# Antibody Fv design against a putative iron-only hydrogenase system regulator

Target, a putative iron-only hydrogenase system regulator from Bacillota: MKNVAIMAIIVENRDSVEKINSILHEYREFIIGRMGLPYNEKNISIISIILDAPKDKIDELSAKIGEIQHVKSNTLY

Starting Fv, numbered sequentially along each chain: VH: QVQLVQSGAEVKKPGSSVKVSCKASGGTFGFIDISWVRQAPGQGLEWMGGIDDLNDIANYAQKFQGRVTITADESTSTAYMELSSLRSEDTAVYYCAREDWIMEASDFWGQGTLVTVSS VL: DIQMTQSPSSLSASVGDRVTITCRASQSVNSYLNWYQQKPGKAPKLLIYAADFLQSGVPSRFSGSGSGTDFTLTISSLQPEDFATYYCQQSWGLPLTFGQGTKVEIK

Co-folded model of the target and the binder:
């Protein structure tokens, strides 16, 4: 019942970074890899999260990230 | 806002060990990856190592490998750095800093802990 | 290890001057280059991350530029509170490494 998923997160406003870090920490037990990449040419930060979790937990996390202003995300199951 | 508060100054003998604590408090709590950086009197900054809050894996600069141990206690939001086999050249201010894994930078710093190694 | 070399080691400047500090890496660090300010008896403070991103709360007179091996911190109009030591630091690879510092003093 656990799925491997990849969540891409693009942060357009650095004020959102601490909130994202806090939300991701709540799901720590489901995260098996993470990477941050500041990309100065576009004034964004790129985040990649590798998840191994029940689908409802992945969807729950995706919904929480999706509520944040100036943040784009998409999840590949 | 995250605050990092370190344990107090210490005076140590050569050959002994020191363990410095770094407690994170305040603000929204997320991953708190910690780097340890030291600064000898009148000298620059030197990275010693750090610990990844996702997997609790520590990494060390080769200069300190075998003498330094970095650990964390998630339940108390506290990181520790222990340096063994102390010598006079280990006299320095020891800082902990939150390594922001998204920015790849140290964005919050503790106040520093002076460790003096003298006979 | 990636060596970081700052230039100059120190400089004297007047309030209002444009100040430029350079940092060279021994190999490419892409854009993973940070700048810190440190005043005597205080912890370092992050100014610039990812070569040219201004940290929140840092005045806009500070700017960063560069990529690869050559980086620059610029203070467009030096203020009294800017007299400090400045460090570059690469975050491309472990161990993380700092430049030796540049002390900016009152002329």
């Amino acid at each position: 019942m656990k799925n491997v998923a990849i969540m891409a997160i693009i942060v357009e406003n650095r004020d959102s970074v601490e909130k994202i870090n806090s939300i991701l920490h709540e799901y720590r037990e489901f995260i098996i890899g993470r990477m941050g990449l500041p990309y100065n040419e576009k004034n964004i930060s790129i985040i990649s999260i590798i998840l191994d979790a029940p689908k409802d937990k992945i969807d729950e996390l995706s919904a929480k990230i999706g509520e944040i202003q100036h943040v784009k995300s998409n999840t590949l199951y | 806002q995250v605050q990092l508060v370190q344990s107090g100054a210490e005076v140590k003998k050569p050959g002994s060990s020191v363990k410095v604590s770094c407690k994170a408090s305040g603000g929204t709590f997320g991953f708190i990856d910690i780097s340890w950086v030291r600064q000898a009197p009148g000298q620059g900054l030197e990275w010693m190592g750090g610990i990844d809050d996702l997997n609790d894996i520590a990494n060390y600069a080769q200069k300190f490998q075998g003498r330094v141990t970095i650990t964390a206690d998630e339940s108390t939001s506290t990181a520790y750095m222990e340096l063994s086999s102390l010598r006079s050249e280990d006299t320095a201010v020891y800082y902990c800093a939150r390594e922001d894994w998204i920015m790849e930078a140290s964005d919050f710093w503790g106040q520093g802990t002076l460790v003096t190694v003298s006979s | 290890d990636i060596q970081m070399t700052q230039s100059p080691s120190s400089l004297s400047a007047s309030v209002g001057d444009r100040v430029t500090i350079t940092c060279r890496a021994s190999q490419s660090v892409n854009s993973y280059l940070n700048w810190y300010q440190q005043k005597p008896g205080k912890a370092p403070k992050l100014l610039i991350y990812a070569a040219d991103f201004l940290q929140s709360g840092v005045p806009s007179r500070f700017s960063g530029s560069g990529s690869g091996t050559d980086f620059t911190l610029t203070i467009s109009s030096l203020q009294p509170e800017d007299f400090a030591t400045y460090y570059c630091q690469q975050s491309w690879g472990l161990p993380l490494t700092f430049g030796q510092g540049t002390k900016v003093e009152i002329k």

All structures and binding effects here are predictions, and none of these antibodies has been made or tested.

## Heavy aspartate 33 to serine, heavy arginine 98 to serine, light phenylalanine 53 to proline

The reference, meaning the best design so far, is the starting Fv. Heavy Asp33 and Arg98 form salt bridges with target Arg34 and Glu18, while light Phe53 lies against target Tyr39, Asn40 and Asn43. The mutant ranks far worse and is dropped. It has no reliable pose, possibly because two charge pairs disappear together.

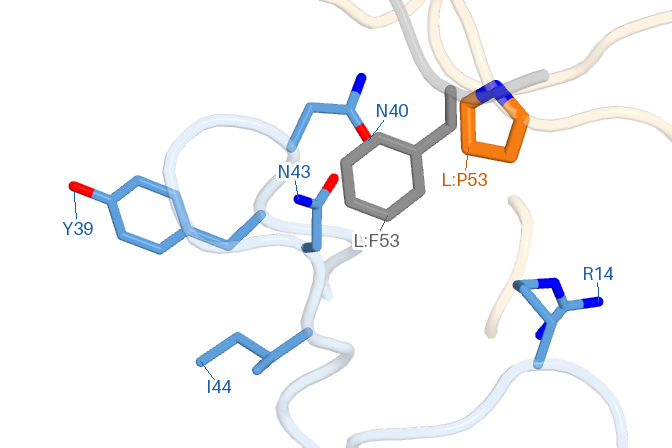
Light phenylalanine 53 to proline near target Tyr39, Asn40 and Asn43, with the old side chain gray, the new orange and target residues blue. Dashes in these pictures mark polar contacts in a single prediction; the description keeps to bonds found in a majority of the models.

## Heavy aspartate 53 to asparagine

Heavy Asp53, in CDR-H2, makes a backbone hydrogen bond to target Arg28. Predicted affinity falls sharply, and the placement becomes uncertain. Asparagine is similar in shape but neutral, so the negative charge probably matters.

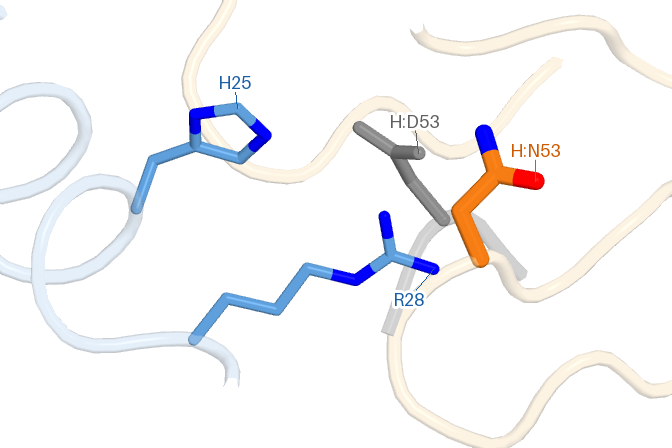
Heavy aspartate 53 to asparagine, overlaid on the reference pose beside target His25 and Arg28.

## Heavy aspartate 53 to tyrosine, heavy methionine 103 to leucine

Heavy Asp53 bonds to target Arg28, while heavy Met103 only grazes target Arg14 and Pro38. The calculation strongly disfavors the pair and finds no dependable pose. Losing the aspartate could be explanation enough.

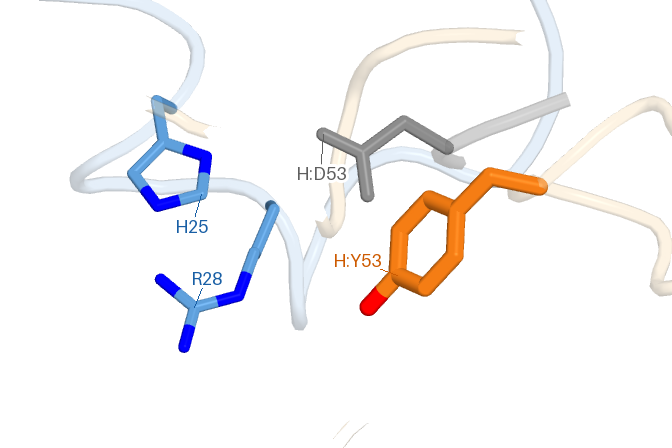
Heavy aspartate 53 to tyrosine near target His25 and Arg28.

## Heavy phenylalanine 31 to isoleucine

Heavy Phe31, in CDR-H1, packs against target Asn21, Leu24, His25, Arg28, Ile31 and Arg34, with a backbone hydrogen bond to Asn21. The modelled interaction gets much weaker. Isoleucine merely brushes target His25, and heavy Leu54 and Asp56 lose their bonds to target Arg28. A shorter, branched side chain apparently cannot replace the ring.

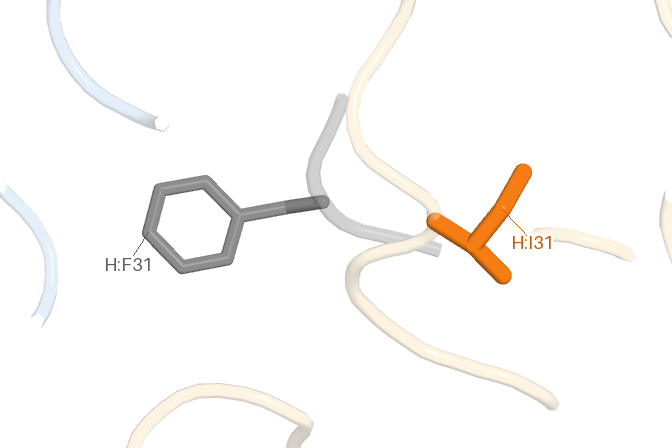
Heavy phenylalanine 31 to isoleucine, with the reference overlaid on the mutant pose and no target residue near enough to draw.

## Heavy aspartate 33 to asparagine, aspartate 53 to tyrosine, arginine 98 to histidine

These residues engage target Arg34, Arg28 and Glu18, respectively. The mutant ranks far below the reference and cannot be placed with confidence. Reduced charge complementarity is a likely cause, though the three effects cannot be separated.

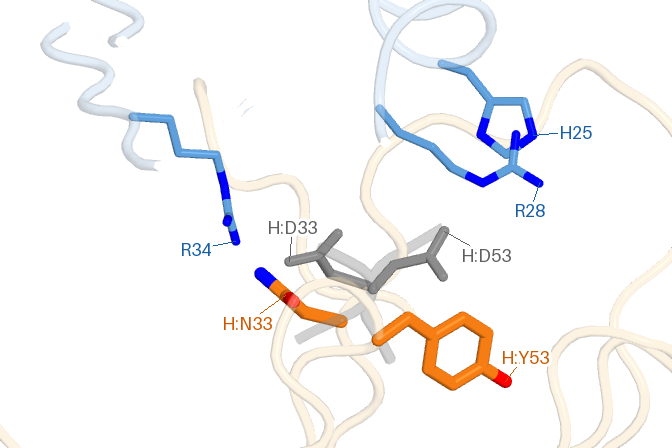
Heavy aspartate 53 to tyrosine and aspartate 33 to asparagine, with target His25, Arg28 and Arg34.

## Heavy glycine 30 to leucine

Heavy Gly30 makes glancing contact with target Asn21, Ser22 and His25. Predicted affinity drops steeply, with no trustworthy pose. Leucine may crowd this target helix or restrict a loop conformation that glycine allows.

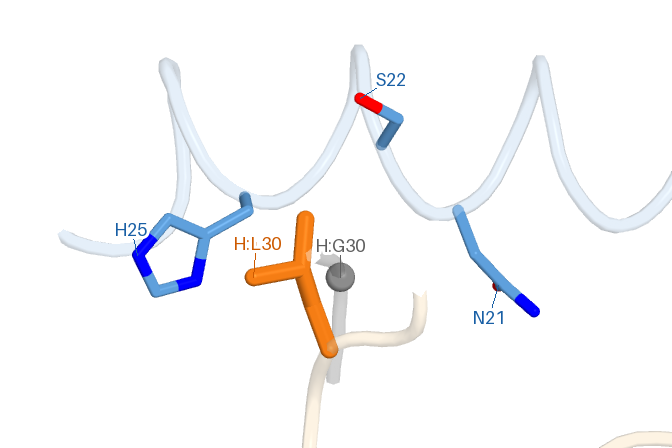
Heavy glycine 30 to leucine beside target Asn21, Ser22 and His25.

## Heavy aspartate 100 to methionine, tryptophan 101 to glutamine

In CDR-H3, heavy Asp100 skims target Val17. Heavy Trp101 hydrogen-bonds to target Asn21 and packs against Leu24, Arg34, Met35, Gly36, Ile47 and Ile49. This mutant is heavily disfavored by the calculation, and the reference remains the starting Fv. No pose is convincing, plausibly because glutamine cannot cover the largely nonpolar patch under the indole.

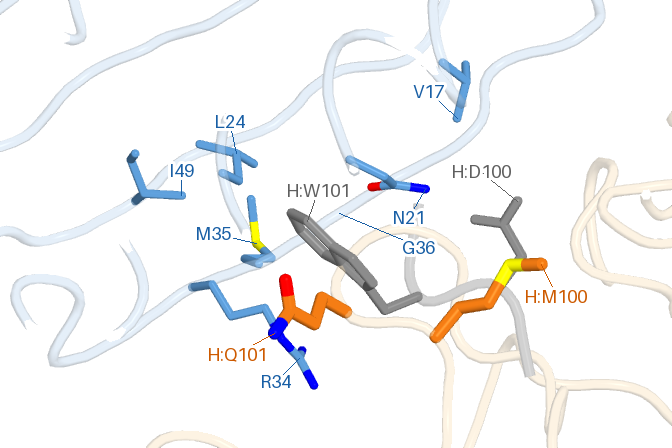
Heavy tryptophan 101 to glutamine and aspartate 100 to methionine, with target Val17, Asn21, Leu24 and Arg34 to Gly36.

## Heavy aspartate 100 to asparagine

Heavy Asp100 has only its marginal contact with target Val17. The modelled interaction gets stronger, and this mutant becomes the reference. Asparagine lightly touches target Val17 and Glu18, and heavy Asp53 gains a salt bridge with target Arg28. Removing a negative charge near Glu18 probably eases repulsion.

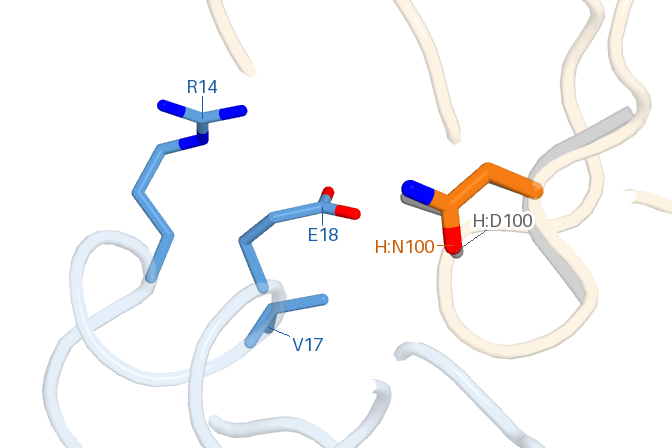
Heavy aspartate 100 to asparagine near target Arg14, Val17 and Glu18.

## Heavy phenylalanine 29 to serine, glutamate 104 to lysine

Heavy Phe29 now makes a backbone hydrogen bond to target His25, and heavy Glu104 sits loosely by target Gly36 and Pro38. Predicted affinity rises, so both mutations join the reference. Serine keeps the bond and lysine packs against target Leu37 and Pro38, although heavy Leu54 loses its backbone bond to target Arg28. Lysine's long aliphatic stem may help, but neither mutation is assessed alone.

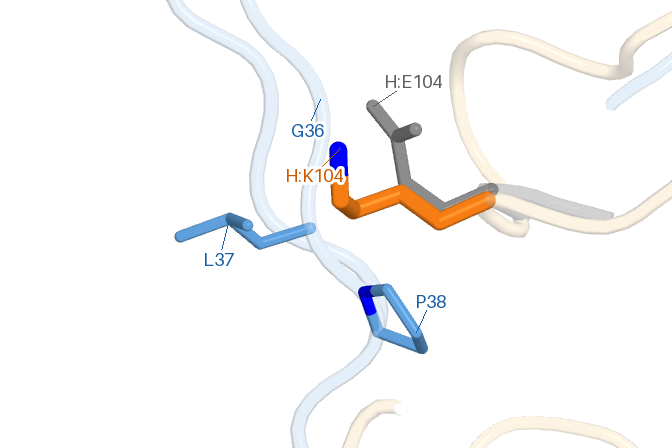
Heavy glutamate 104 to lysine beside target Gly36, Leu37 and Pro38.

## Heavy glycine 30 to tyrosine, leucine 54 to methionine

Heavy Gly30 lies just off target Asn21, Ser22 and His25, and heavy Leu54 rests on target Ile31, Gly33 and Arg34. The pair ranks much worse and is discarded. Tyrosine gains packing and a backbone bond with target His25, but heavy Ser29 loses its own bond there, and heavy Phe31 leaves target Asn21. Methionine misses target Gly33. Bulk at heavy position 30 may displace its neighbors.

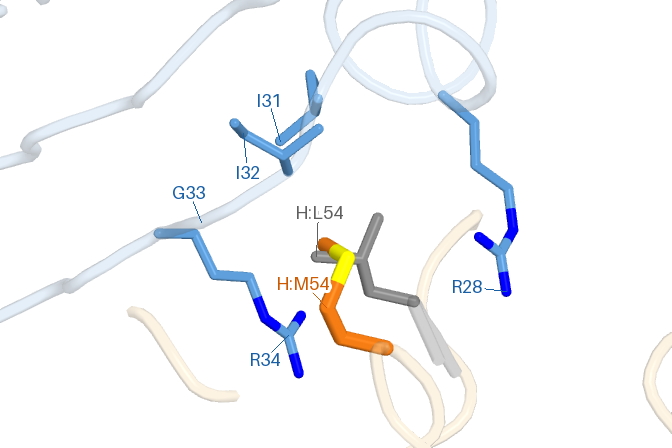
Heavy leucine 54 to methionine, with target Arg28 and Ile31 to Arg34.

## Heavy methionine 103 to leucine, light aspartate 52 to serine, light phenylalanine 53 to isoleucine

Heavy Met103 hardly reaches target Pro38. In CDR-L2, light Asp52 hydrogen-bonds to and packs against target Asn40, while light Phe53 covers target Pro38, Asn40 and Asn43. The calculation favors this mutant, making it the reference. Leucine packs against target Val17, serine keeps the hydrogen bond, and isoleucine packs only on target Asn40. Heavy Phe31 loses its packing on target Asn21. The new hydrophobic contact at Val17 might outweigh these losses, though the gain belongs to the set.

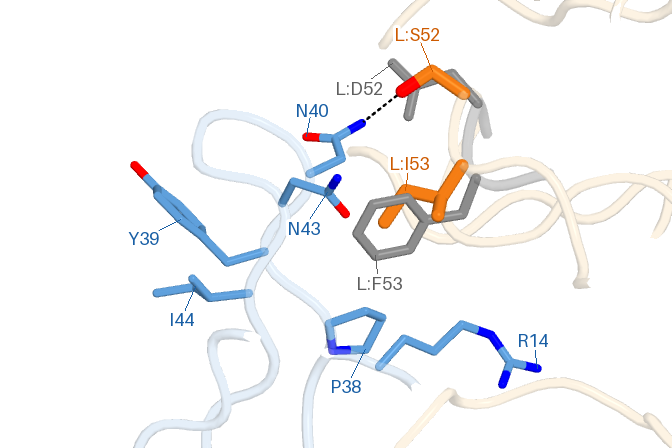
Light phenylalanine 53 to isoleucine and aspartate 52 to serine, with target Arg14, Pro38 to Asn40, Asn43 and Ile44.

## Heavy serine 29 to aspartate, light serine 31 to leucine, light tyrosine 49 to glutamate

Heavy Ser29 has its backbone bond to target His25, and light Ser31 grazes target Asn40. Light Tyr49, a framework residue, hydrogen-bonds to target Arg14 and packs against it and Pro38. Predicted affinity falls, so the reference stands. Aspartate adds a hydrogen bond to target Ser22, leucine packs on target Asn40, and glutamate forms a salt bridge with target Arg14. These gains do not explain the result, but losing the tyrosine ring might.

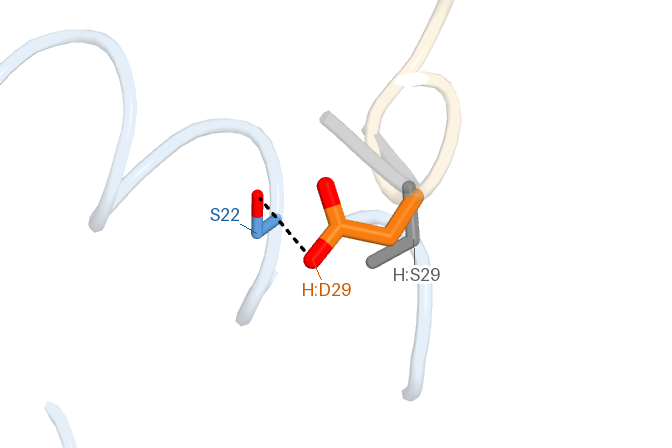
Heavy serine 29 to aspartate beside target Ser22.

## Heavy phenylalanine 31 to leucine, heavy aspartate 53 to glutamate, light tyrosine 32 to histidine

Heavy Phe31 spans its broad patch, and heavy Asp53 pairs with target Arg28. Light Tyr32 packs on target Leu37 and Pro38 and hydrogen-bonds to the Pro38 backbone. The modelled interaction weakens greatly. Leucine only skims target His25, glutamate finds no stable partner, and histidine keeps the packing without the bond. Side-chain length, as well as charge, may matter at heavy position 53.

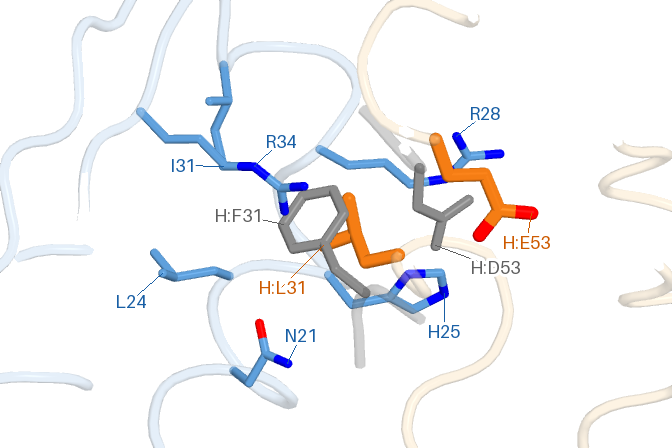
Heavy phenylalanine 31 to leucine and aspartate 53 to glutamate, with target Asn21, Leu24, His25, Arg28, Ile31 and Arg34.

## Heavy glycine 30 to valine, light tyrosine 32 to phenylalanine

Heavy Gly30 lightly contacts the target helix, while light Tyr32 lies on target Leu37 and Pro38 and bonds to the latter's backbone. The mutant ranks worse. Valine packs on target Asn21 and Ser22, but heavy Ser29 shifts its bond from target His25 to Ser22, and heavy Glu74 loses its bond to His25. Phenylalanine keeps its packing but has no hydroxyl for the Pro38 bond. Either mutation could be responsible.

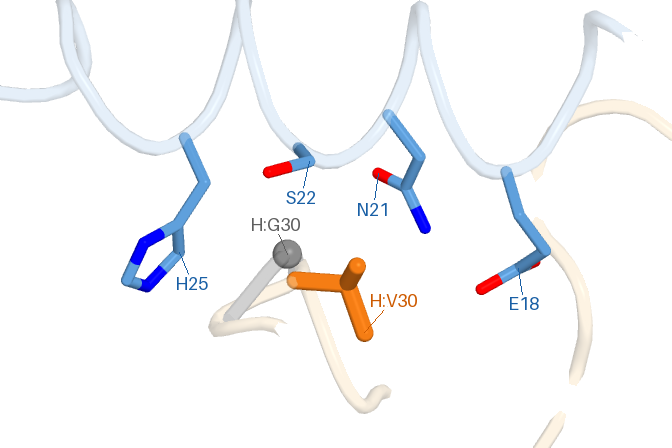
Heavy glycine 30 to valine near target Glu18, Asn21, Ser22 and His25.

## Heavy aspartate 33 to asparagine

Heavy Asp33 forms a salt bridge with target Arg34. The calculation disfavors the mutation. Asparagine manages only a hydrogen bond, and heavy Leu54 slips off target Gly33, suggesting that Arg34 prefers a charged partner.

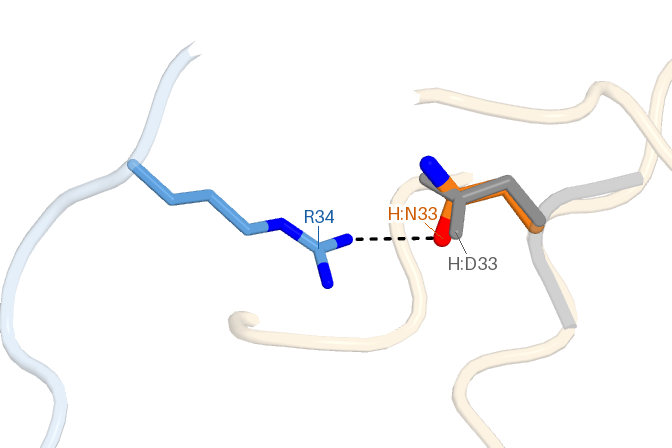
Heavy aspartate 33 to asparagine beside target Arg34.

## Light serine 52 to arginine

Light Ser52 hydrogen-bonds to target Asn40. Predicted affinity is essentially unchanged, and the reference keeps serine. Arginine packs against Asn40 and bonds to its backbone, so this position seems to tolerate quite different polar side chains.

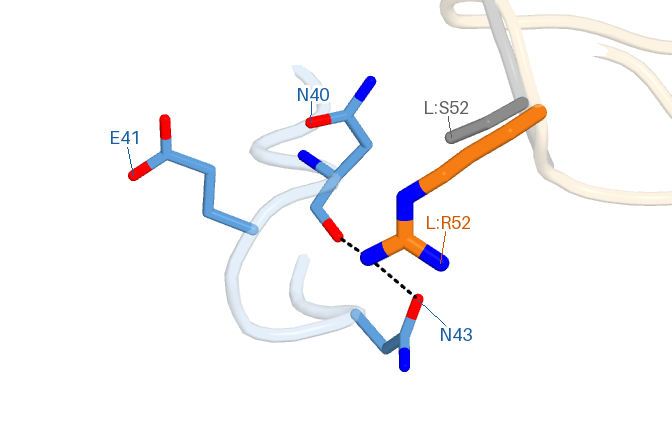
Light serine 52 to arginine near target Asn40, Glu41 and Asn43.

## Heavy phenylalanine 31 to isoleucine in the updated reference

Heavy Phe31 packs against target Leu24, His25, Arg28, Ile31 and Arg34, with a backbone bond to Asn21. The mutant ranks far worse. Isoleucine retains that bond but packs only on target His25 and Arg34, while heavy Ser29, heavy Leu54 and light Tyr32 each lose a contact. The ring probably both fills this patch and steadies the pose.

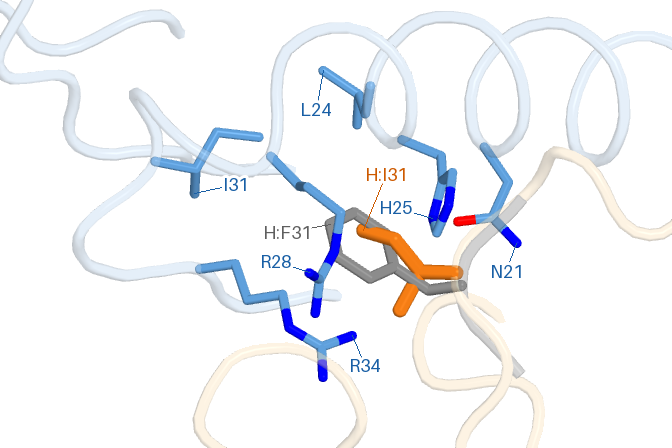
Heavy phenylalanine 31 to isoleucine, with target Asn21, Leu24, His25, Arg28, Ile31 and Arg34.

## Final design

The best design carries heavy Ser29, Asn100, Leu103 and Lys104, plus light Ser52 and Ile53. It ranks far better than the starting Fv, and its interface is predicted with confidence.

Final sequence: VH: QVQLVQSGAEVKKPGSSVKVSCKASGGTSGFIDISWVRQAPGQGLEWMGGIDDLNDIANYAQKFQGRVTITADESTSTAYMELSSLRSEDTAVYYCARENWILKASDFWGQGTLVTVSS VL: DIQMTQSPSSLSASVGDRVTITCRASQSVNSYLNWYQQKPGKAPKLLIYAASILQSGVPSRFSGSGSGTDFTLTISSLQPEDFATYYCQQSWGLPLTFGQGTKVEIK

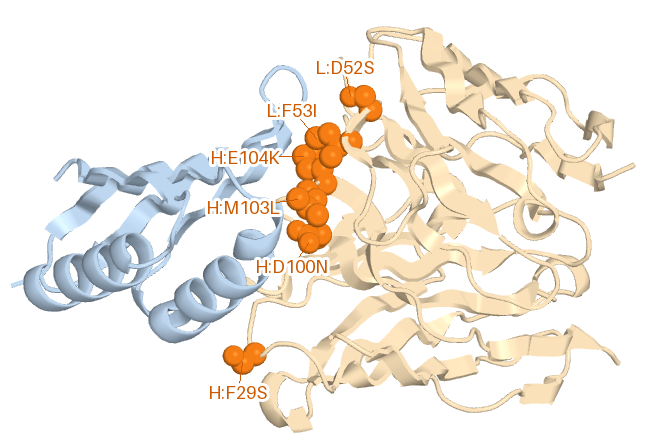
The final complex, with the target pale blue, the antibody pale orange and mutated side chains as orange spheres.

## What the predictions favor

The predictions favor large aromatics between the target's helix and strands: heavy Phe31 against target Leu24, His25 and Ile31, and probably heavy Trp101 against target Leu24, Met35 and Ile47. They also favor acidic partners for the target's arginines, with heavy Asp33 and Asp52 at Arg34 and heavy Asp53 at Arg28. Near target Glu18, neutral heavy Asn100 is preferred to aspartate, and heavy Arg98 supplies a salt bridge.

Less direct evidence supports heavy Leu103 on target Val17, heavy Lys104 and light Tyr32 on target Leu37 and Pro38, and light Tyr49 on target Arg14. Light position 52 accepts serine or arginine against target Asn40.

The calculations argue against aliphatic replacements for heavy Phe31, neutralizing heavy Asp33 or Asp53, and bulk in place of heavy Gly30. Added contacts alone do not ensure higher predicted affinity, particularly when existing ones are displaced.